Mutating a minibinder against a spore coat protein U domain

The target was the spore coat protein U domain-containing protein from Streptantibioticus silvisoli.

Target sequence: MALSWSGRVLRRAGASALLVLPLTLLAPAAPASAAAGLTVDSATVVNGVAKIKLTAVCPSDQGPVPAQVLVSVQQGPYDSGVSGSGGFFVSCTSDRSNTATVFIPGRTGSGLTSHDADFVSGAATVSAAFEGTAFFDETAPTYGTAEATRLS

Starting minibinder: SISATYSFDSNDPEVLEKIFELLRDIFDLFKKLVEGEITDEELKESAQELVAEFKEELKEKGLDDYSFSLEFSDDN

Folding the sequences together gives this model.
Amino acid sequence: MALSWSGRVLRRAGASALLVLPLTLLAPAAPASAAAGLTVDSATVVNGVAKIKLTAVCPSDQGPVPAQVLVSVQQGPYDSGVSGSGGFFVSCTSDRSNTATVFIPGRTGSGLTSHDADFVSGAATVSAAFEGTAFFDETAPTYGTAEATRLS
Amino acid sequence: SISATYSFDSNDPEVLEKIFELLRDIFDLFKKLVEGEITDEELKESAQELVAEFKEELKEKGLDDYSFSLEFSDDN
């Protein structure tokens, strides 16, 4: 994935993630929730808003560091579906588990047709990343990623 | 420890750029917190001020096609 301009690539990522990800079929590279990591505990819809509960486990071998989780929700086709973003910031102190619920309103359309829209229960892509620095910093450590494939 | 949750939506690239600038500034406040330069209360006050300035700037420019929320939690 050529995210270099939009992102990077992969990162780690991108390319490396491949390595990790091809294994993931059975891969023992399953995210270790006891070490640093990220999980989507639940992904539901409440009154048209995506309610995403996540647990981020800070690295245990570091002193206090800032961190953030970024969450993206997409339901339906990219250009005609409903999408939204959100996340949370934490201070990682010791081996703490940080649980947060992010409420993500939906939006559809573009330009003059852009407007609020409801998420609905069903298939959806929830993607989340837990990183040790601000957005789009390719030098940042990635502590984990997580996904869900539906909103209940 | 303190944490903050946020959400946003916008299809306006200019607004999105400002949202990302705001989020980066808030992350920098968390950096100051963990480095011992500010307290939890100072972080909340500064972040709320940043959000207020962000909203006022967009209002002055007539950019209102967006939503943004930020909420604090003191748990974990």
């Amino acid at each position: 994935m050529a995210l270099s301009w939009s992102g990077r690539v992969l990162r780690r990522a991108g390319a490396s993630a491949l390595l990790v990800l091809p294994l993931t079929l059975l891969a023992p590279a399953a995210p270790a929730s006891a070490a640093a990591g990220l999980t989507v505990d639940s992904a539901t819809v409440v009154n048209g808003v995506a309610k995403i509960k996540l647990t981020a486990v800070c690295p245990s071998d570091q002193g206090p560091v800032p961190a953030q989780v970024l969450v993206s929700v997409q339901q339906g086709p990219y250009d005609s579906g409903v999408s939204g973003s959100g996340g949370f910031f934490v201070s990682c102190t010791s081996d703490r588990s940080n649980t947060a619920t992010v409420f993500i309103p939906g939006r559809t359309g573009s330009g003059l047709t852009s407007h609020d829209a409801d998420f609905v229960s069903g298939a959806a892509t929830v993607s989340a990343a837990f990183e040790g620095t601000a957005f789009f910093d390719e030098t940042a450590p990635t502590y984990g990623t997580a996904e869900a494939t539906r909103l209940s | 420890s303190i944490s903050a949750t946020y959400s946003f939506d916008s299809n306006d690239p200019e607004v999105l750029e400002k949202i990302f600038e705001l989020l980066r500034d808030i992350f920098d406040l968390f950096k100051k917190l963990v480095e011992g330069e500010i307290t939890d209360e100072e972080l909340k006050e500064s972040a709320q001020e940043l959000v207020a300035e962000f909203k006022e700037e967009l209002k002055e420019k007539g950019l209102d096609d967006y939503s943004f929320s930020l909420e604090f939690s003191d748990d974990n």

All structures and binding effects described here were predicted by computation, and none was measured.

1. F8Y was predicted to be harmless but no help, so the starting design remained the running best. Position 8, in the binder's first strand, lay against target S85 and formed a backbone-to-backbone hydrogen bond with it. Tyrosine did the same, and its extra hydroxyl found no partner on the target, which may be why so little changed.

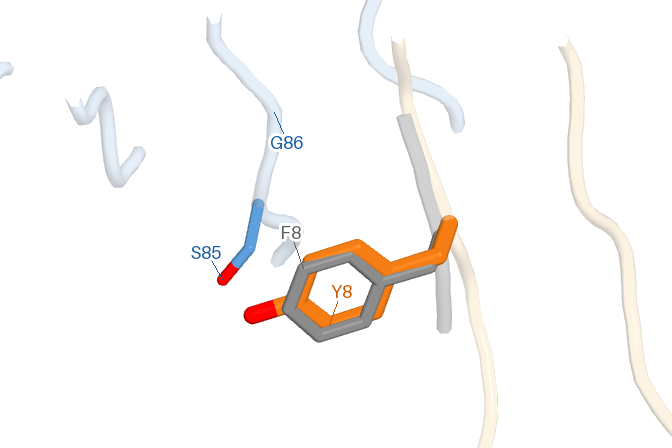
F8Y beside target S85 and G86, with the old side chain in gray, the new one in orange and target residues in blue. Throughout, dashed lines are the polar contacts of just the one model drawn; the discussion ignores those that don't recur across predictions.

2. Y6F came out ahead in the prediction and became the running best. Either ring, projecting from the binder's first strand, covered target G86, G87, F88, F89 and F135, with a backbone hydrogen bond to G87. Binder R24 also gained contact with target F136. Glycines leave room for a flat ring, and on this largely nonpolar patch the tyrosine hydroxyl probably cost more to strip of water than it gave back.

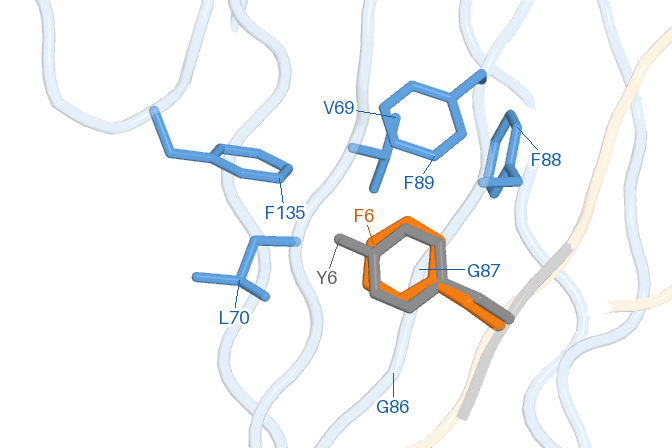
Y6F with target V69, L70, G86 through F89, and F135.

3. With F8V and D9S together, predicted binding was stronger, and both joined Y6F in the running best. In the binder's first strand, V8 kept the backbone bond to target S85 but gave up the ring's packing against L70 and S85. D9 had rested against target G84 and R107, whereas S9 only grazed S83 and P105 through R107. Nearby contacts shifted too, with binder L23 reaching target W5 and binder T5 moving from target F88 to V102. Valine favors strands and may have steadied this one, but the contacts offered no clear explanation, and neither mutation could be credited alone.

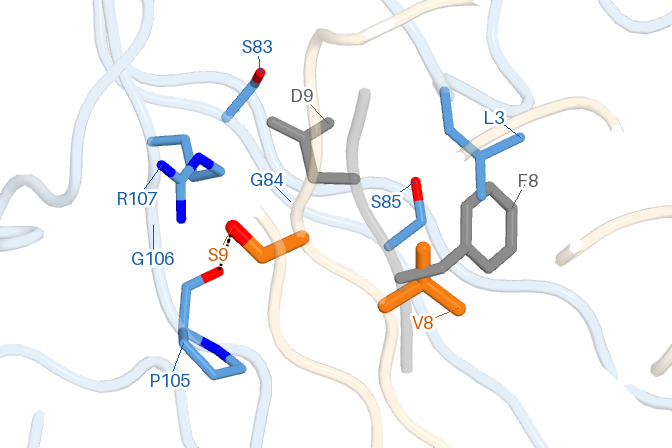
F8V and D9S near target S83, G84, S85, P105, G106 and R107.

4. Combining A4G with F27L gave a much poorer predicted binder, and the pair was dropped. In the binder's strand, G4 retained the backbone bond to target F89. In its first helix, F27 had spanned target P66, Q68, F89 and T133 through F135; leucine added A67 but lost A134 and F135. A looser strand, a less well filled hydrophobic site, or both could have been responsible.

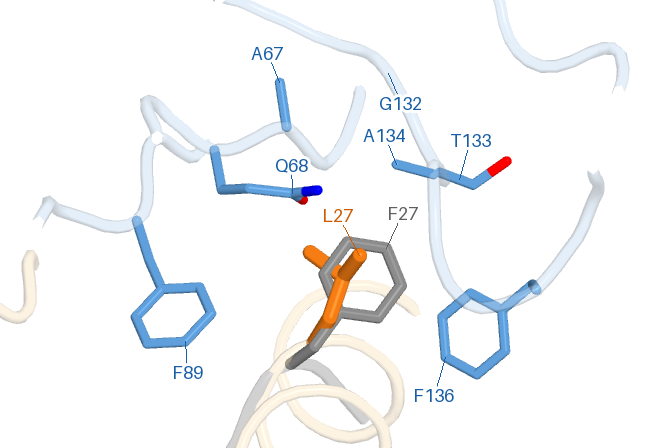
F27L with target A67, Q68, F89, T133 and A134.

5. A4G on its own was predicted to impair binding, though less than the pair had, and was discarded. The backbone bond between binder position 4 and target F89 survived, so the contacts did not account for the result. Glycine's flexibility plausibly made the strand harder to hold in its pairing conformation.

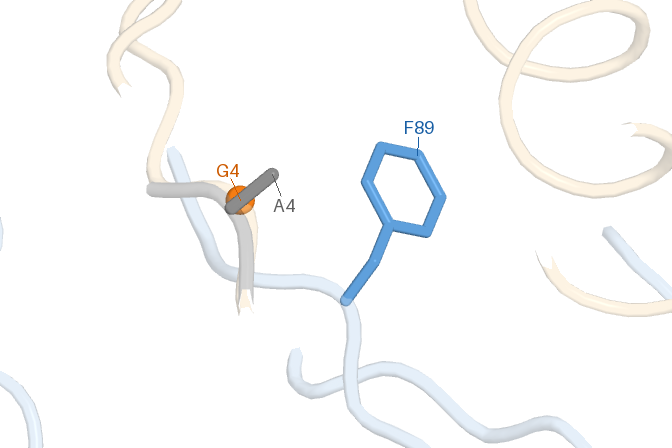
A4G next to target F89.

6. T5Y with V8F fell behind the running best in the prediction. On the binder's strand, Y5 exchanged threonine's contact with target V102 for F88 and A100, while F8 recovered its packing against target L70 and S85. Meanwhile, binder S1, L23 and R24 lost their respective contacts with target R96, W5 and F135. Both mutations replaced strand-favoring, beta-branched residues with large rings, which may have shifted how the binder sat.

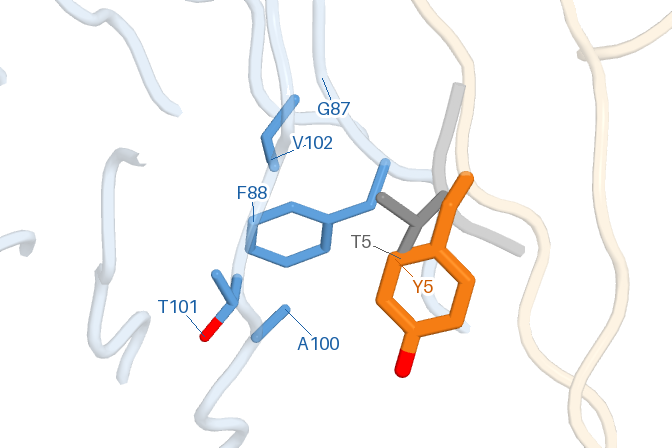
T5Y with target G87, F88, A100, T101 and V102.

7. F27L alone was predicted to be very harmful and was not kept. The leucine on the binder's helix again touched target P66, A67, Q68, F89 and T133 without reaching A134 or F135. This mutation was therefore enough for a large predicted loss without A4G. The site apparently needed the breadth of an aromatic ring to bridge target F89 and the loop carrying F135.

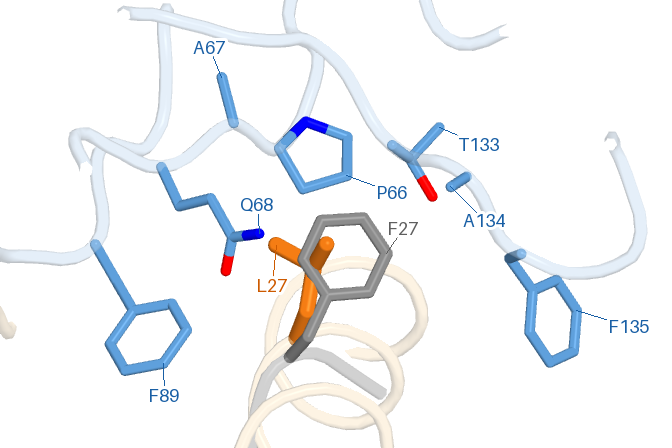
F27L among target P66, A67, Q68, F89 and T133 through F135.

8. Predicted binding was weaker with F30Y, so the running best kept its phenylalanine. Both rings, on the binder's first helix, leaned against target F89 and V90, although the mutant lost the hydrogen bond from binder S1 to target R96. The new hydroxyl made no hydrogen bond to the target and was probably a liability in these hydrophobic surroundings.

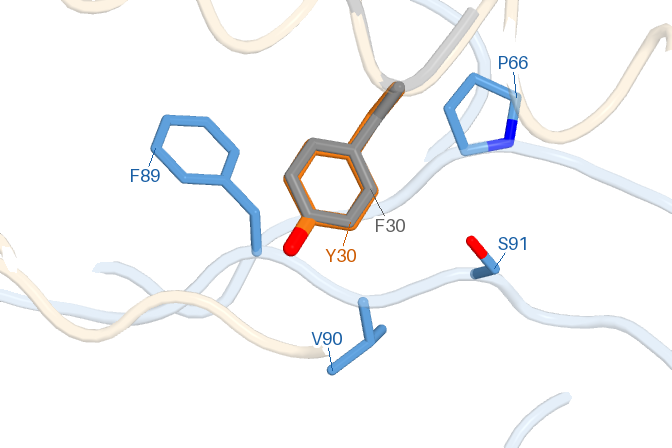
F30Y beside target P66, F89, V90 and S91.

9. The design carrying T5Y and N11K came out far behind in the prediction and was set aside. Binder Y5 again traded target V102 for F88 and A100. In the loop after the strand, N11 had hydrogen-bonded to the backbone of target G109. Lysine instead bonded to target S83 and the Y78 backbone, and lay along Y78, R107 and T108. Binder S7 also lost its bond to the target F103 backbone. A positive charge near target R107, or a displaced strand, could have outweighed the new contacts, but neither mutation was tested alone.

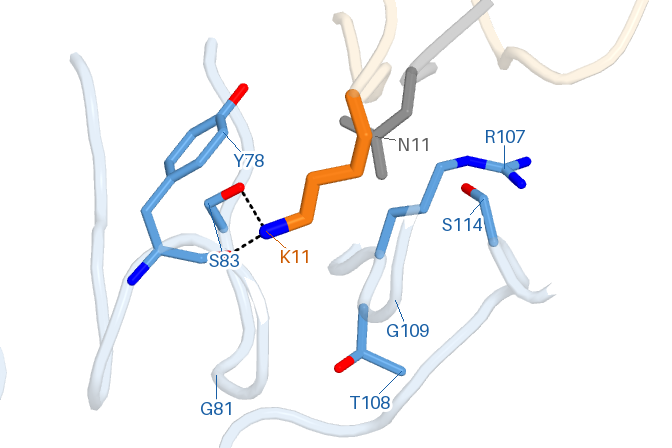
N11K with target Y78, S83, R107, T108 and G109.

10. I26W was predicted to impair binding severely and went no further. Isoleucine in the binder's first helix touched target F89, and the much larger tryptophan reached nothing new. Its neighbors suffered: binder L23 lost target W5 and F89, and binder R24 lost target F135. The indole probably crowded an already well filled space and nudged the helix out of position.

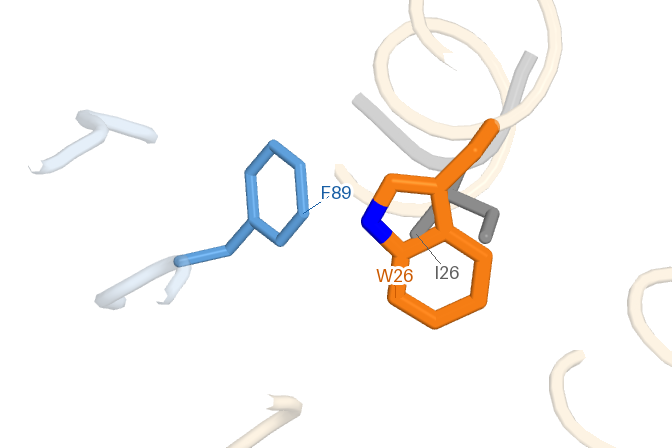
I26W against target F89.

11. V34E made a far poorer predicted binder than the running best. Near the end of the binder's first helix, valine had nestled against target P64, V65 and S91. Glutamate lost P64, kept the other two, and formed hydrogen bonds with target S91 and T93. Those neutral partners likely could not repay the cost of partly burying a charge where a small hydrophobic group had fitted.

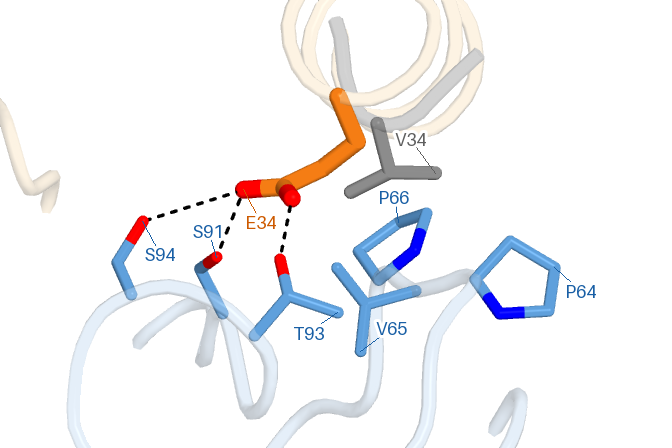
V34E with target P64, V65, P66, S91 and T93.

12. Together, L23R and N76D were predicted to be harmful, and neither was adopted. L23, in the binder's first helix, had sat among target W5, F89 and F135. Arginine kept the two phenylalanines and swapped W5 for L70, but found no salt bridge to the target. The binder's terminal residue 76 had no persistent target contact in either form. A charge in the aromatic cluster was the likelier cause, although it was not isolated.

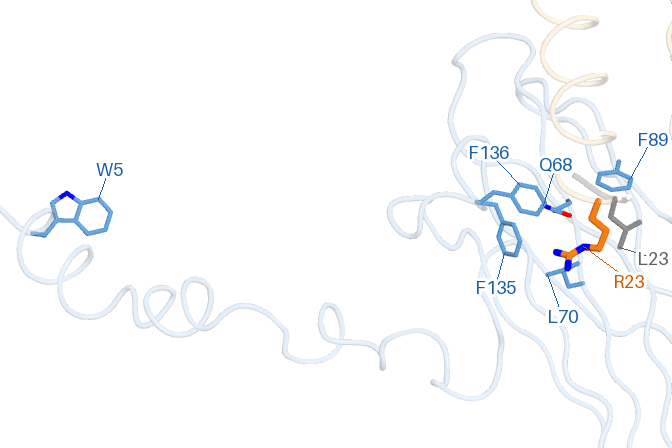
L23R among target W5, Q68, L70, F89, F135 and F136.

13. F6Y plus F20Y came out behind in the prediction, leaving the running best unchanged. Binder Y6 kept the contacts with target G86 through F89 and this time hydrogen-bonded to target Q68. On the helix, Y20 kept target F135 and F136 and added W5, while binder L23 lost W5. The result agreed with the earlier preference for phenylalanine at position 6, even with the hydroxyl now paired, and left the separate effect of F20Y unknown.

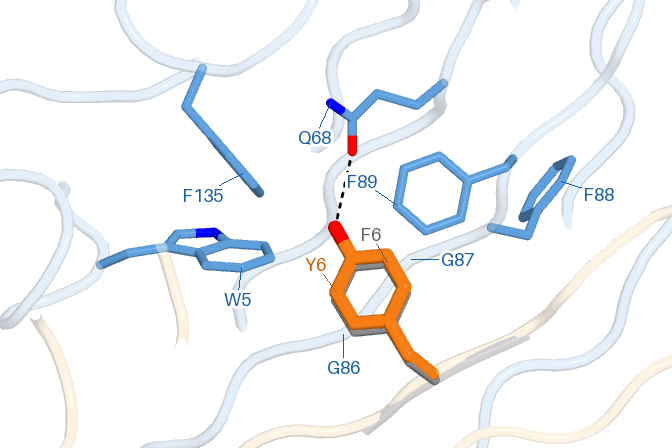
F6Y with target W5, Q68, G86 through F89, and F135.

14. S9Q weakened predicted binding and was not carried forward. Serine in the binder's strand had only brushed the target, whereas glutamine hydrogen-bonded to the target P105 backbone and lay against P105 and R107. Binder S1 also switched its bond from target R96 to D95. The added contacts did not explain the loss; perhaps fixing a long, flexible side chain in place cost more than they returned.

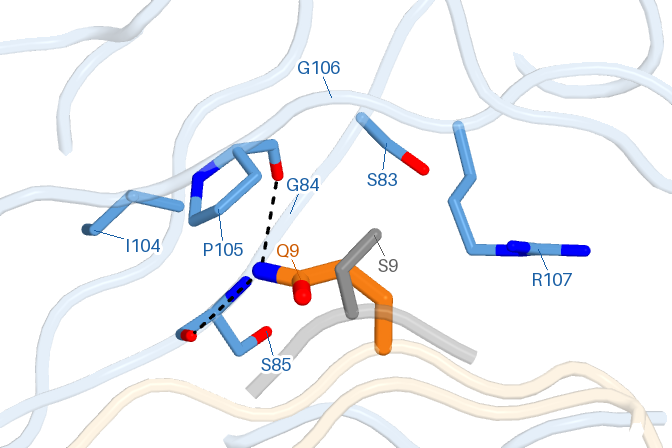
S9Q near target S83, S85, P105, G106 and R107.

15. For F6H with S10F, predicted binding was much weaker, and both were rejected. Binder H6 retained target G86, G87 and F89 and the backbone bond, but lost F88. Binder F27 also lost target F135. Loop position 10 scarcely reached target R107 as either serine or phenylalanine. A smaller, more polar ring at position 6 was a plausible cause, though a hydrophobic loop residue with little target surface to cover may have contributed.

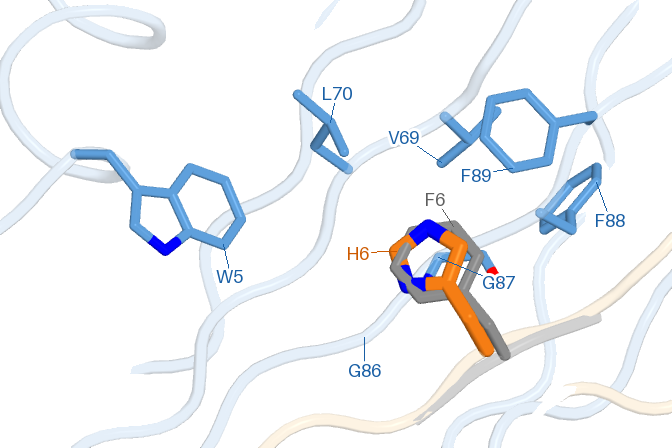
F6H with target W5, V69, L70 and G86 through F89.

16. P13E and L23I in combination were predicted to be very harmful, so the running best stood. Both lay in the binder's first helix, where position 13 had no lasting target contact before or after. I23 kept target F89 and F135 but lost W5, as arginine had. Isoleucine branches close to the backbone and suits a helix less well than leucine, while removing proline could have altered the start of the helix. Their effects could not be separated.

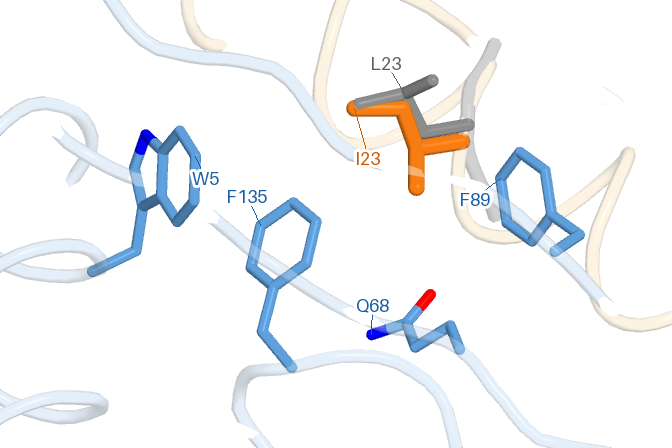
L23I with target W5, Q68, F89 and F135.

17. L33N was a poorer predicted binder and was left out. This position in the binder's first helix made only glancing contact with target S91 in both designs, so direct contacts said little. Asparagine is polar and a weak helix former, and it may have undermined the support for neighboring binder F30 and V34.

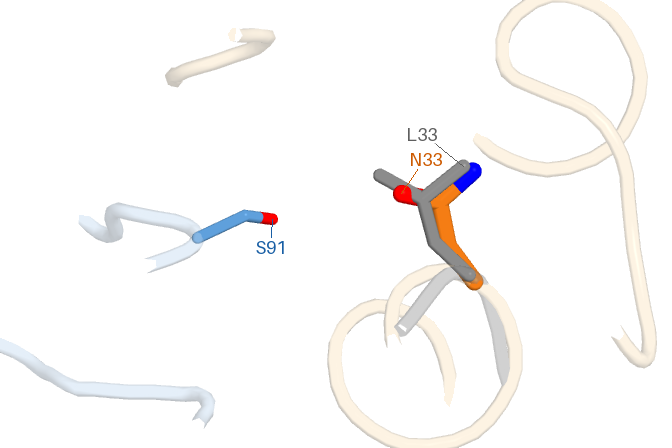
L33N near target S91.

18. F20K was predicted to impair binding and did not replace the running best. The phenylalanine on the binder's first helix had touched target F135 and F136, but lysine held only F136. Binder R24 and F27 lost target F135 as well. The ring probably helped seat that target loop against the helix, a job that a flexible, charged side chain did less well.

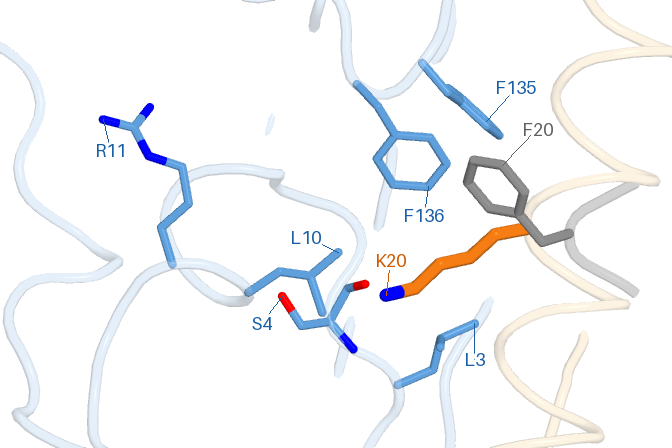
F20K with target L3, L10, R11, F135 and F136.

The best design overall was design 3, carrying Y6F, F8V and D9S. It came out far ahead of the start in the prediction, and its interface was modelled with confidence.

Final sequence: SISATFSVSSNDPEVLEKIFELLRDIFDLFKKLVEGEITDEELKESAQELVAEFKEELKEKGLDDYSFSLEFSDDN

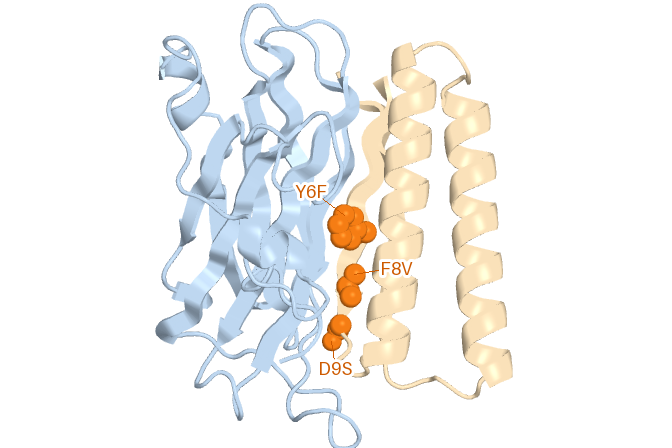
The whole final complex, with the target in pale blue, the binder in pale orange and the side chains that differ from the start as orange spheres.

The predictions favored a binder that paired a strand with the target and covered the adjoining aromatic patch with a helix. Along that strand, binder A4, F6 and V8 made backbone bonds to target F89, G87 and S85. Alanine was preferred to glycine at position 4, and phenylalanine to tyrosine at 6. Valine at 8 and serine at 9 were favored as a pair, with serine also preferred to glutamine. Binder T5 and N11 were replaced only in combinations, all of which fell behind. Polar links, including binder N11 to target G109 and the salt bridge from binder D65 to target R107, completed the modelled interface.

On the helix, the predictions favored well fitted hydrophobic side chains around target F89 and F135: phenylalanine at binder positions 20, 27 and 30, isoleucine at 26 and, on less direct evidence, leucine at 23. Leucine at 33 and a compact valine at 34, the latter against target P64 and V65, were also preferred. They argued most strongly against shrinking F27, enlarging I26 to tryptophan or putting a negative charge at 34, and also against hydroxyls at 6 and 30 or a lysine at 20. Extra hydrogen bonds repeatedly appeared in poorer predicted binders, so the predictions favored preserving the nonpolar fit and strand pairing over adding polar contacts.